Tuning a minibinder against PolC-type DNA polymerase III

A phenylalanine stands out from a helix of the target, PolC-type DNA polymerase III from Bifidobacterium, on a surface that also carries loops bearing asparagine and arginine. Its partner here is a 63-residue minibinder with two helices. All structures and binding effects below come from computation rather than measurement.

Target sequence: MLPDGTLPDDYVVLDLETTGVSWYRDTIIEFGAVKVVDRKPVDTYQQLVNPMRNLNPFITQLTGITPDMLEPAPTLDTVLPDFLRWCGDDAMIGHNIMQFDIKFIDLAAQRILHHAVPNRIIDTLQMSRSMYPQYNRHRLVDLIQRFDIADVEEHRALSDAEQTQMCFEYMRDEQRRRDC

Starting binder: NLSPADKKRYKQLAAERAALQKKYAKLLKAHAADPGSKKIAKQAQNTKWQIEIPAYLMFEIFQ

Here is the predicted structure of the unmutated complex.
């Protein structure tokens, strides 16, 4: 079941790459996002972030992001305020965002900006679980294959955010069909 | 609900992670006893990084 009865027509879909899965020990290395107005993508955001620490080689293997790519990038202190200004007040949508991405962003916002992120959060993982309880797995790769959007997840933030946006709109259209 | 195969895989990954965590704890103890050893420090760092592989795969199963 959706957390709100109405889905927004103006929103940002975001995805992060991080140094690992632990929001309290790991940090952000890539922001990717799609800004949507009137249900149409109108802008994208992509920015690497220097984590100021050694990168687990597994993360490079998964994402293709290398230490050489991160070294010249700005730090999170610079990037986070810029990203949040770009998002504005729009709802933030992401896959597993409630349990993953927003925790990284909120922790960073508390440290850097001294407040939590007030934006509405919509989680495509929760949407998928509510709409398709017959399936056991609801990973982004599962959704893009089921919805015939793509065969593989690329594990890069902007590409994954674009795929998530397509999944969100697919599920919105399906929900509307069910409501009729 | 996880499929029987996903449940089995999760259990295998959890056991692998636990074994790596035990190895890491032993390496931390060894490092405390020999803090100048670069070999022990490298082994500890590598083991810490190895823990994240099954952790990531376990996290992925629940999506």
């Amino acid at each position: 079941m959706l957390p709100d009865g109405t889905l927004p027509d103006d929103y940002v879909v975001l995805d992060l790459e991080t140094t690992g899965v632990s929001w309290y020990r790991d940090t952000i290395i890539e922001f990717g996002a799609v800004k949507v107005v009137d249900r149409k993508p109108v802008d994208t955001y992509q920015q690497l972030v220097n984590p100021m620490r050694n990168l687990n080689p597994f993360i490079t293997q998964l994402t293709g992001i290398t230490p050489d790519m991160l070294e010249p990038a700005p730090t999170l202190d610079t990037v986070l305020p810029d990203f949040l200004r770009w998002c504005g007040d729009d709802a933030m949508i992401g896959h597993n965002i409630m349990q993953f991405d927003i925790k990284f962003i909120d922790l960073a916002a508390q440290r850097i900006l001294h407040h939590a992120v007030p934006n509405r959060i919509i989680d495509t993982l929760q949407m998928s679980r509510s709409m398709y309880p017959q399936y056991n797995r609801h990973r982004l790769v599962d959704l893009i294959q089921r919805f015939d959007i793509a065969d593989v997840e690329e594990h890069r933030a902007l590409s994954d955010a674009e795929q998530t946006q397509m999944c969100f709109e697919y599920m919105r259209d399906e929900q509307r069909r069910r409501d009729c | 609900n996880l499929s029987p195969a996903d449940k089995k895989r999760y259990k295998q990954l959890a056991a692998e992670r636990a074994a790596l965590q035990k190895k890491y704890a032993k390496l931390l103890k060894a490092h405390a006893a020999d803090p100048g050893s670069k070999k022990i420090a490298k082994q500890a760092q590598n083991t810490k990084w190895q823990i994240e592989i099954p952790a990531y795969l376990m996290f992925e199963i629940f999506q």

Each trial changes the template, meaning the best binder so far, and is judged against it. Residues belong to the binder unless assigned to the target. The first template is the starting binder, which has no reliably predicted position on the target.

Problem: What's the binding verdict on p.Trp49Leu + p.Tyr56Ile + p.Gln63Glu?

Solution: Unfavourable: weaker predicted binding. The second helix loses two aromatic rings and the tail gains a negative charge. Neither design docks convincingly, so contacts cannot explain the decline.

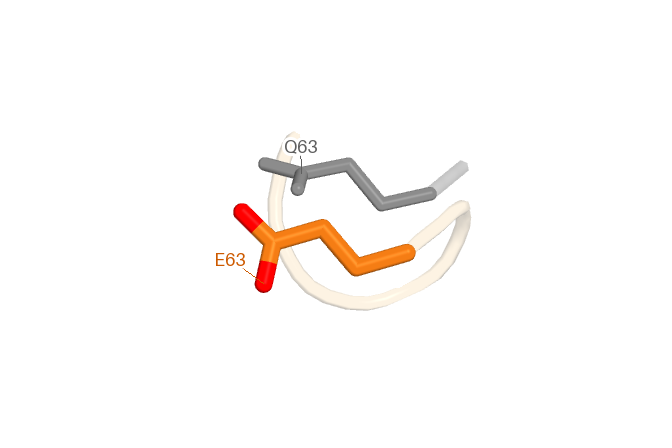
The p.Gln63Glu change, old side chain gray and new orange, with no target residue (blue in other close-ups) near enough to draw. Only one of the repeated predictions is pictured each time, with dashes for its possible hydrogen bonds; a bond that most other predictions lack is treated as absent in the text.

Problem: Will p.Gln63Glu alone let the binder engage the target more strongly?

Solution: No, less strongly, by prediction. An acid at the tail fares worse than the similarly sized amide, though without a dependable pose the reason stays open.

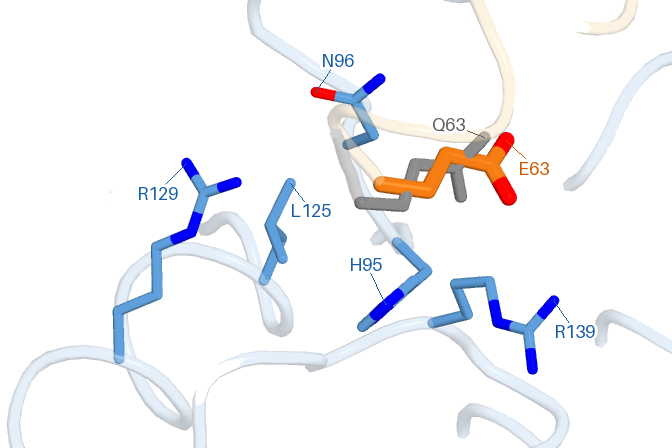
The p.Gln63Glu change with target His95, Asn96, Leu125, Arg129 and Arg139.

Problem: Could you say whether p.Leu57Phe is favourable for binding?

Solution: Yes, highly favourable in the model. The binder now takes a well-defined position, with Phe57 on its second helix resting against target Phe58. An aromatic ring plausibly offers that residue a broader face than leucine does. This variant becomes the template.

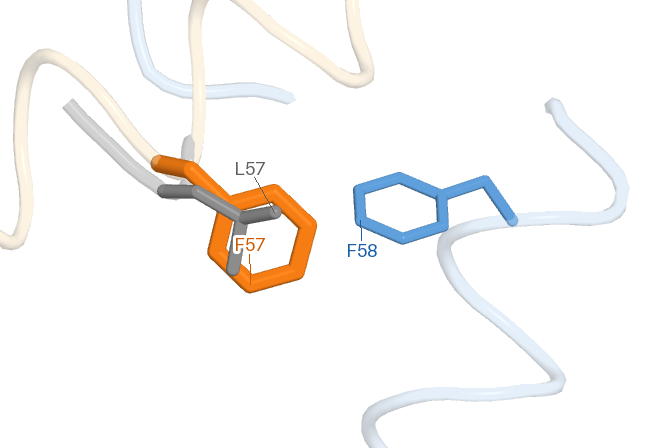
The p.Leu57Phe change with target Phe58.

Problem: What's the verdict on p.Tyr56Leu?

Solution: Unfavourable: much weaker predicted binding. Tyr56 lies against the target's hydrophobic Val21, Phe58 and Leu62, and with leucine the pose becomes uncertain. Leucine is hydrophobic too, but probably too short to cover this patch.

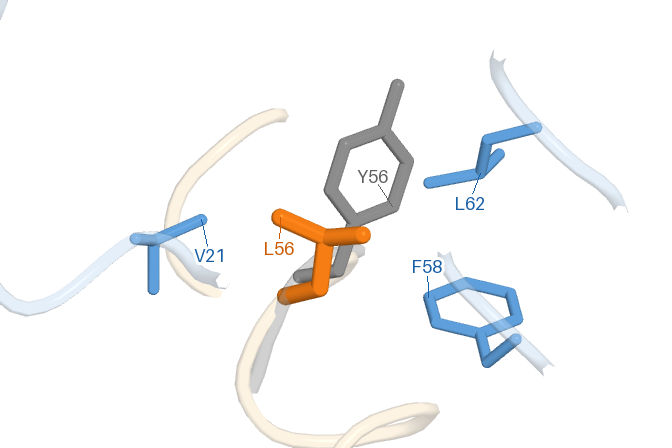
The p.Tyr56Leu change with target Val21, Phe58 and Leu62.

Problem: Will p.Asp6Gln + p.Trp49His + p.Tyr56Ile strengthen engagement?

Solution: No, it is predicted to be far weaker, with no settled pose. In the template, Asp6 forms a salt bridge with target Arg137, while Trp49 lies along target Asn54, Leu55, Asn56 and Pro57. The charge, the large indole and the Tyr56 ring go together, so blame cannot be apportioned.

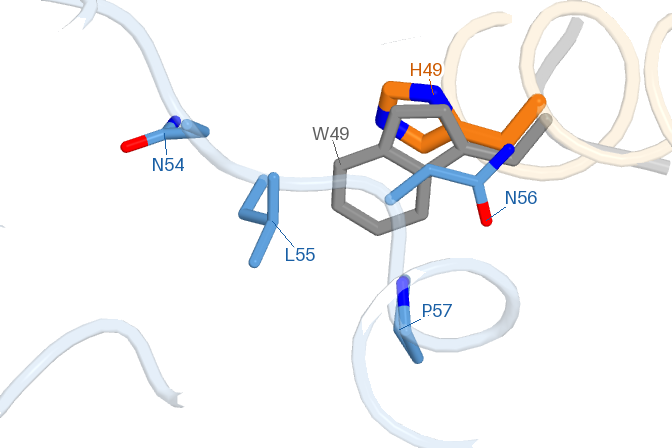
The p.Trp49His change with target Asn54, Leu55, Asn56 and Pro57.

Problem: Is p.Arg17Ala a favourable change?

Solution: Neutral: predicted binding is about the same. Neither side chain, on the first helix, keeps hold of the target. Elsewhere, Glu52 gains contact with target Gly20 and a hydrogen bond to the backbone of target Val21, Glu60 forms a salt bridge with target Arg139, and Phe57 leaves target Phe58. These shifts may cancel out. The template keeps Arg17.

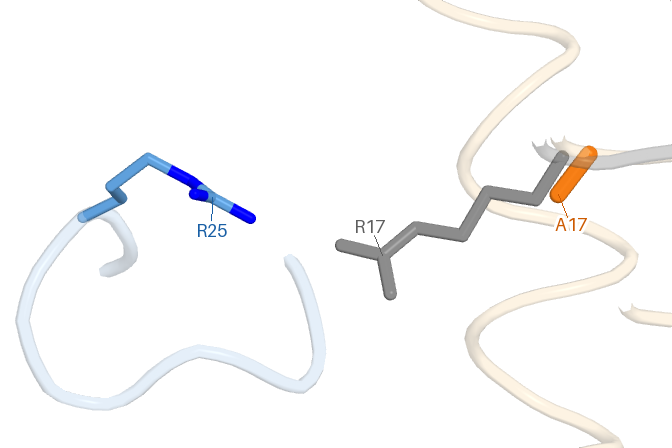
The p.Arg17Ala change with target Arg25.

Problem: What's the binding verdict on p.Asp6Trp + p.Trp49Arg + p.Phe57Met?

Solution: Unfavourable: far weaker computed binding, and no trustworthy placement. The acid facing target Arg137 disappears along with the rings facing target Pro57 and Phe58. Flexible arginine and methionine may be poor substitutes for flat rings, but no change is isolated here.

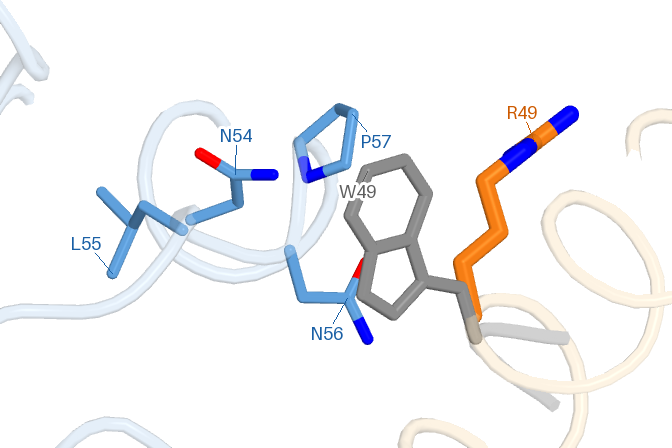
The p.Trp49Arg change with target Asn54, Leu55, Asn56 and Pro57.

Problem: Will p.Trp49Asp let the binder engage more strongly?

Solution: No, much less strongly in the model. Asp49 still touches target Asn56 and keeps the backbone hydrogen bond to it, but loses target Asn54, Leu55 and Pro57. This suggests that tryptophan's broad surface supplies what the backbone bond alone cannot.

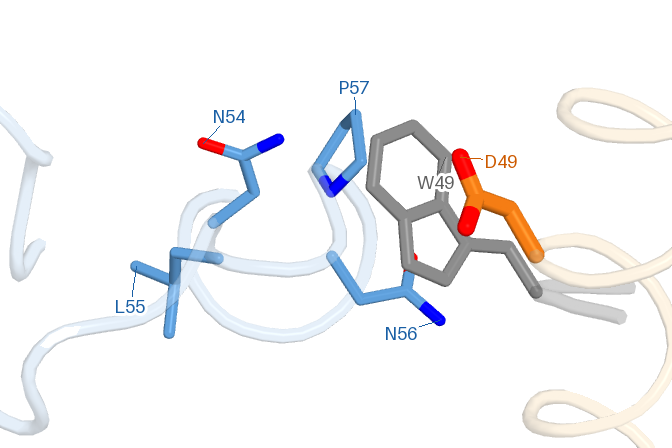
The p.Trp49Asp change with target Asn54, Leu55, Asn56 and Pro57.

Problem: Could you say whether p.Glu16Leu + p.Gln21Glu + p.Pro54Leu favours binding?

Solution: No, it is predicted to be very unfavourable, and the binder no longer docks reliably. None of the original residues steadily touches the target, so contacts offer no explanation. Pro54 might shape the second helix in a way that leucine does not.

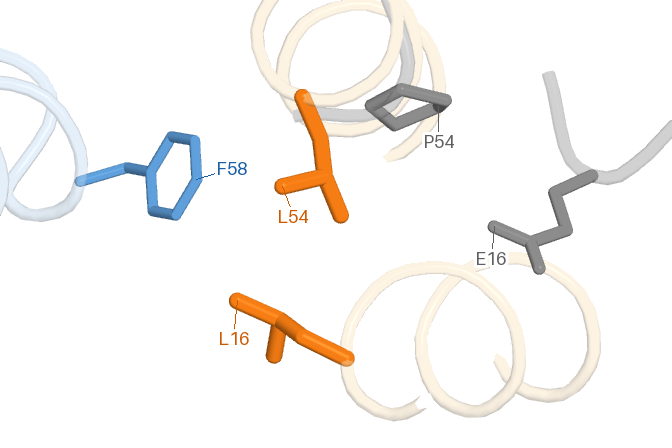
The p.Pro54Leu and p.Glu16Leu changes with target Phe58.

Problem: What's the verdict on p.Ser3Val + p.Phe57Leu + p.Glu60Lys?

Solution: Unfavourable: much weaker predicted binding, with an unresolved pose. In the template, Ser3 grazes target Asn136, and Glu60 leans on target Arg139 while its backbone hydrogen-bonds to target Arg137. Losing the Phe57 ring is a likely cause, given the earlier comparison with leucine, and lysine may also repel those arginines.

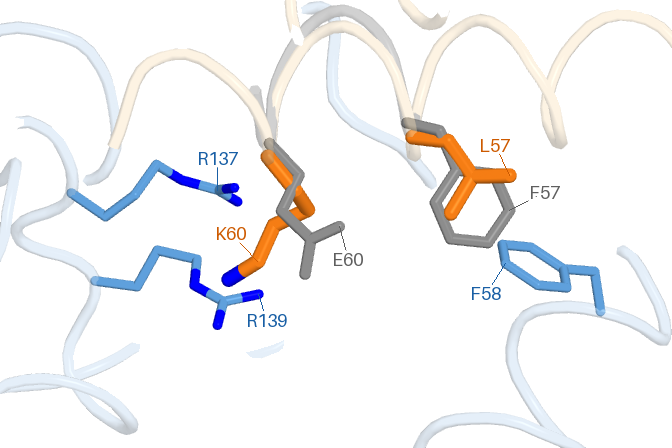
The p.Glu60Lys and p.Phe57Leu changes with target Phe58, Arg137 and Arg139.

Problem: Will p.Arg9Glu + p.His31Ser + p.Phe62Leu strengthen engagement?

Solution: Yes, modelled binding is stronger, although the contacts do not show why. Positions 9 and 31 make no lasting target contact before or after, and Leu62 keeps the backbone hydrogen bond that Phe62 makes to target Arg129. A more negative binder may suit this arginine-rich site. All three changes enter the template.

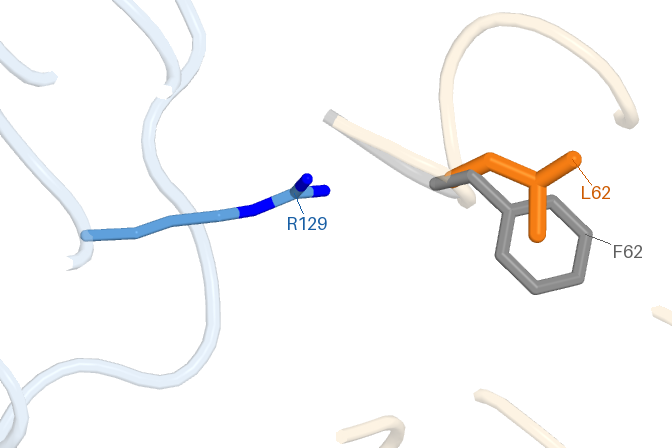
The p.Phe62Leu change with target Arg129.

Problem: Is p.Asp6Glu favourable for binding?

Solution: No, the prediction is unfavourable. Glu6 keeps the salt bridge to target Arg137 and adds packing against it, so the contacts leave the loss unexplained. Perhaps the longer, more flexible side chain costs more to hold in place.

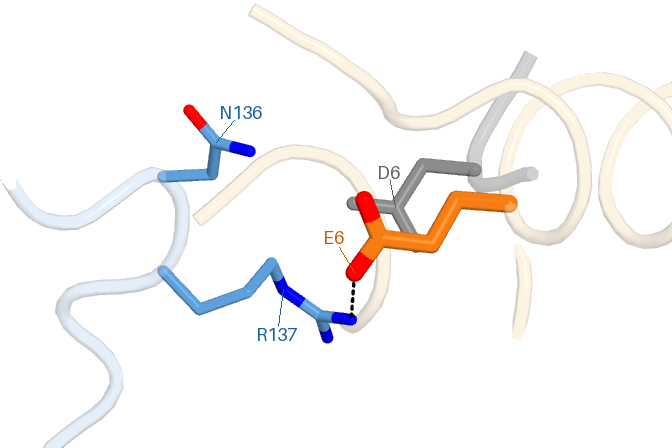
The p.Asp6Glu change with target Asn136 and Arg137.

Problem: What's the binding verdict on p.Ala55Glu?

Solution: Favourable: stronger predicted binding. Ala55 only brushes target Val21, whereas Glu55 reaches target Arg25 and forms a salt bridge. Glu52 also gains a hydrogen bond to target Asn56. These polar links probably account for the gain, and Glu55 joins the template.

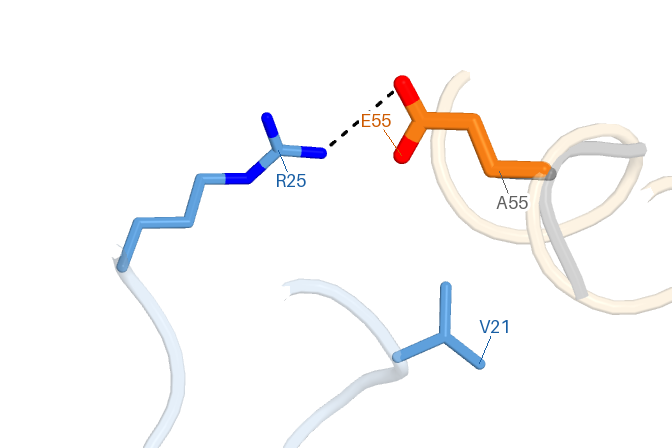
The p.Ala55Glu change with target Val21 and Arg25.

Problem: Will p.Asn1Glu let the binder engage more strongly?

Solution: No, about as strongly, by prediction. Either residue merely skims target Asn136, and the new charge finds no partner. The template keeps Asn1.

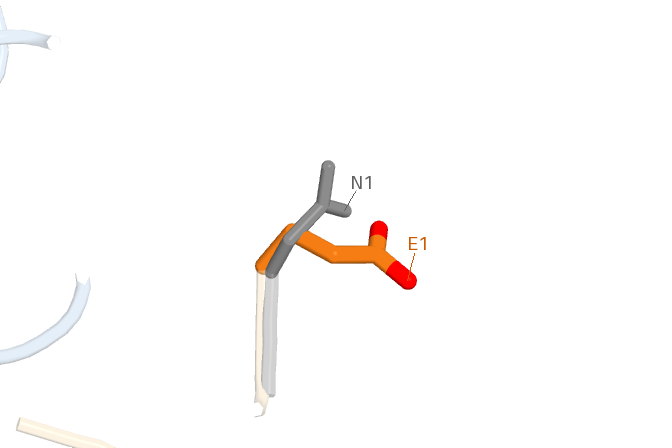
The p.Asn1Glu change, with no target residue near enough to draw.

Problem: Could you say whether p.Trp49Asp + p.Glu52Gly + p.Phe59Ile is favourable?

Solution: No, it is very unfavourable in the model, which yields no clear pose. Asp49 is already costly alone. Glycine also removes the Glu52 side chain, which hydrogen-bonds to target Asn56 but sits near the like-charged target Asp26, and isoleucine replaces a ring nestled against target Val21 and Phe100. Their separate effects are unknown.

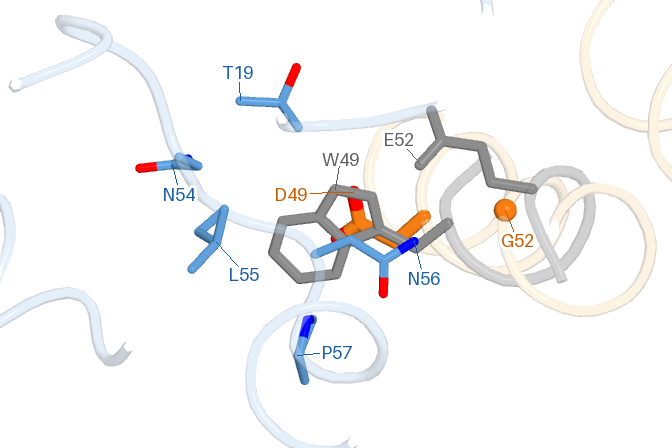
The p.Trp49Asp and p.Glu52Gly changes with target Thr19, Asn54, Leu55, Asn56 and Pro57.

Problem: What's the verdict on p.Ser3Gln + p.Trp49Asn + p.Ile53Met?

Solution: Unfavourable: far weaker predicted binding. Gln3 meets target Asn136 more fully, and Met53 touches target Phe58 as Ile53 does. Glu52 moves its hydrogen bond from target Asn56 to the backbone of target Val21 and also meets target Phe58. Asn49, like Asp49 earlier, holds only target Asn56, making the missing indole the likeliest cause.

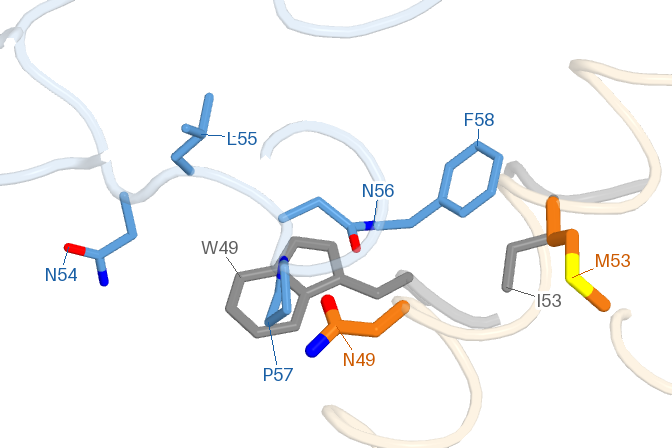
The p.Trp49Asn and p.Ile53Met changes with target Asn54, Leu55, Asn56, Pro57 and Phe58.

The best design in the series carries p.Arg9Glu + p.His31Ser + p.Ala55Glu + p.Leu57Phe + p.Phe62Leu and is predicted to bind far better than the start, with a well-defined interface.

Final binder: NLSPADKKEYKQLAAERAALQKKYAKLLKASAADPGSKKIAKQAQNTKWQIEIPEYFMFEILQ

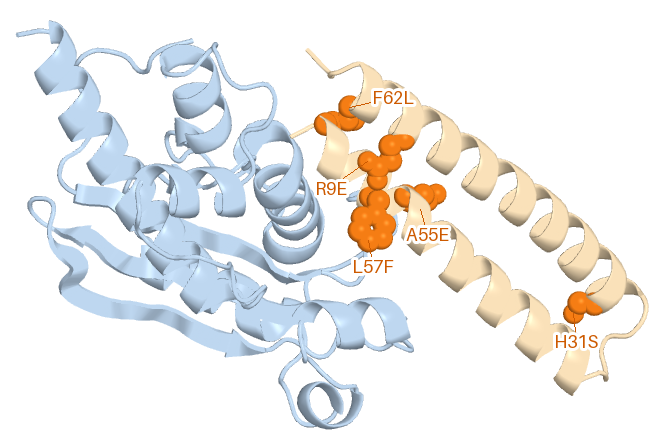
The final complex, target pale blue and binder pale orange, with side chains that differ from the start as orange spheres.

Against this target, the predictions favour large aromatic side chains on the second helix: Trp49 along target Asn54 to Pro57, Tyr56 against target Phe58 and Leu62, and Phe57 against target Phe58. Ile53 and Phe59 extend this hydrophobic face, though neither is tested alone.

Around that face, they favour acids paired with arginines: Glu55 with target Arg25, and the short Asp6 with target Arg137. Glu60 and Leu62 add backbone hydrogen bonds. Gln63, preferred over glutamate in the starting binder, lies against target Asn96, Leu125 and Arg139 and pairs its backbone with that of target His138.

The predictions argue against shrinking the rings at positions 49, 56 and 57 or trading them for flexible chains, and against lengthening Asp6. They also suggest caution about removing Pro54 or putting a positive charge at position 60, although that evidence comes only from combined changes.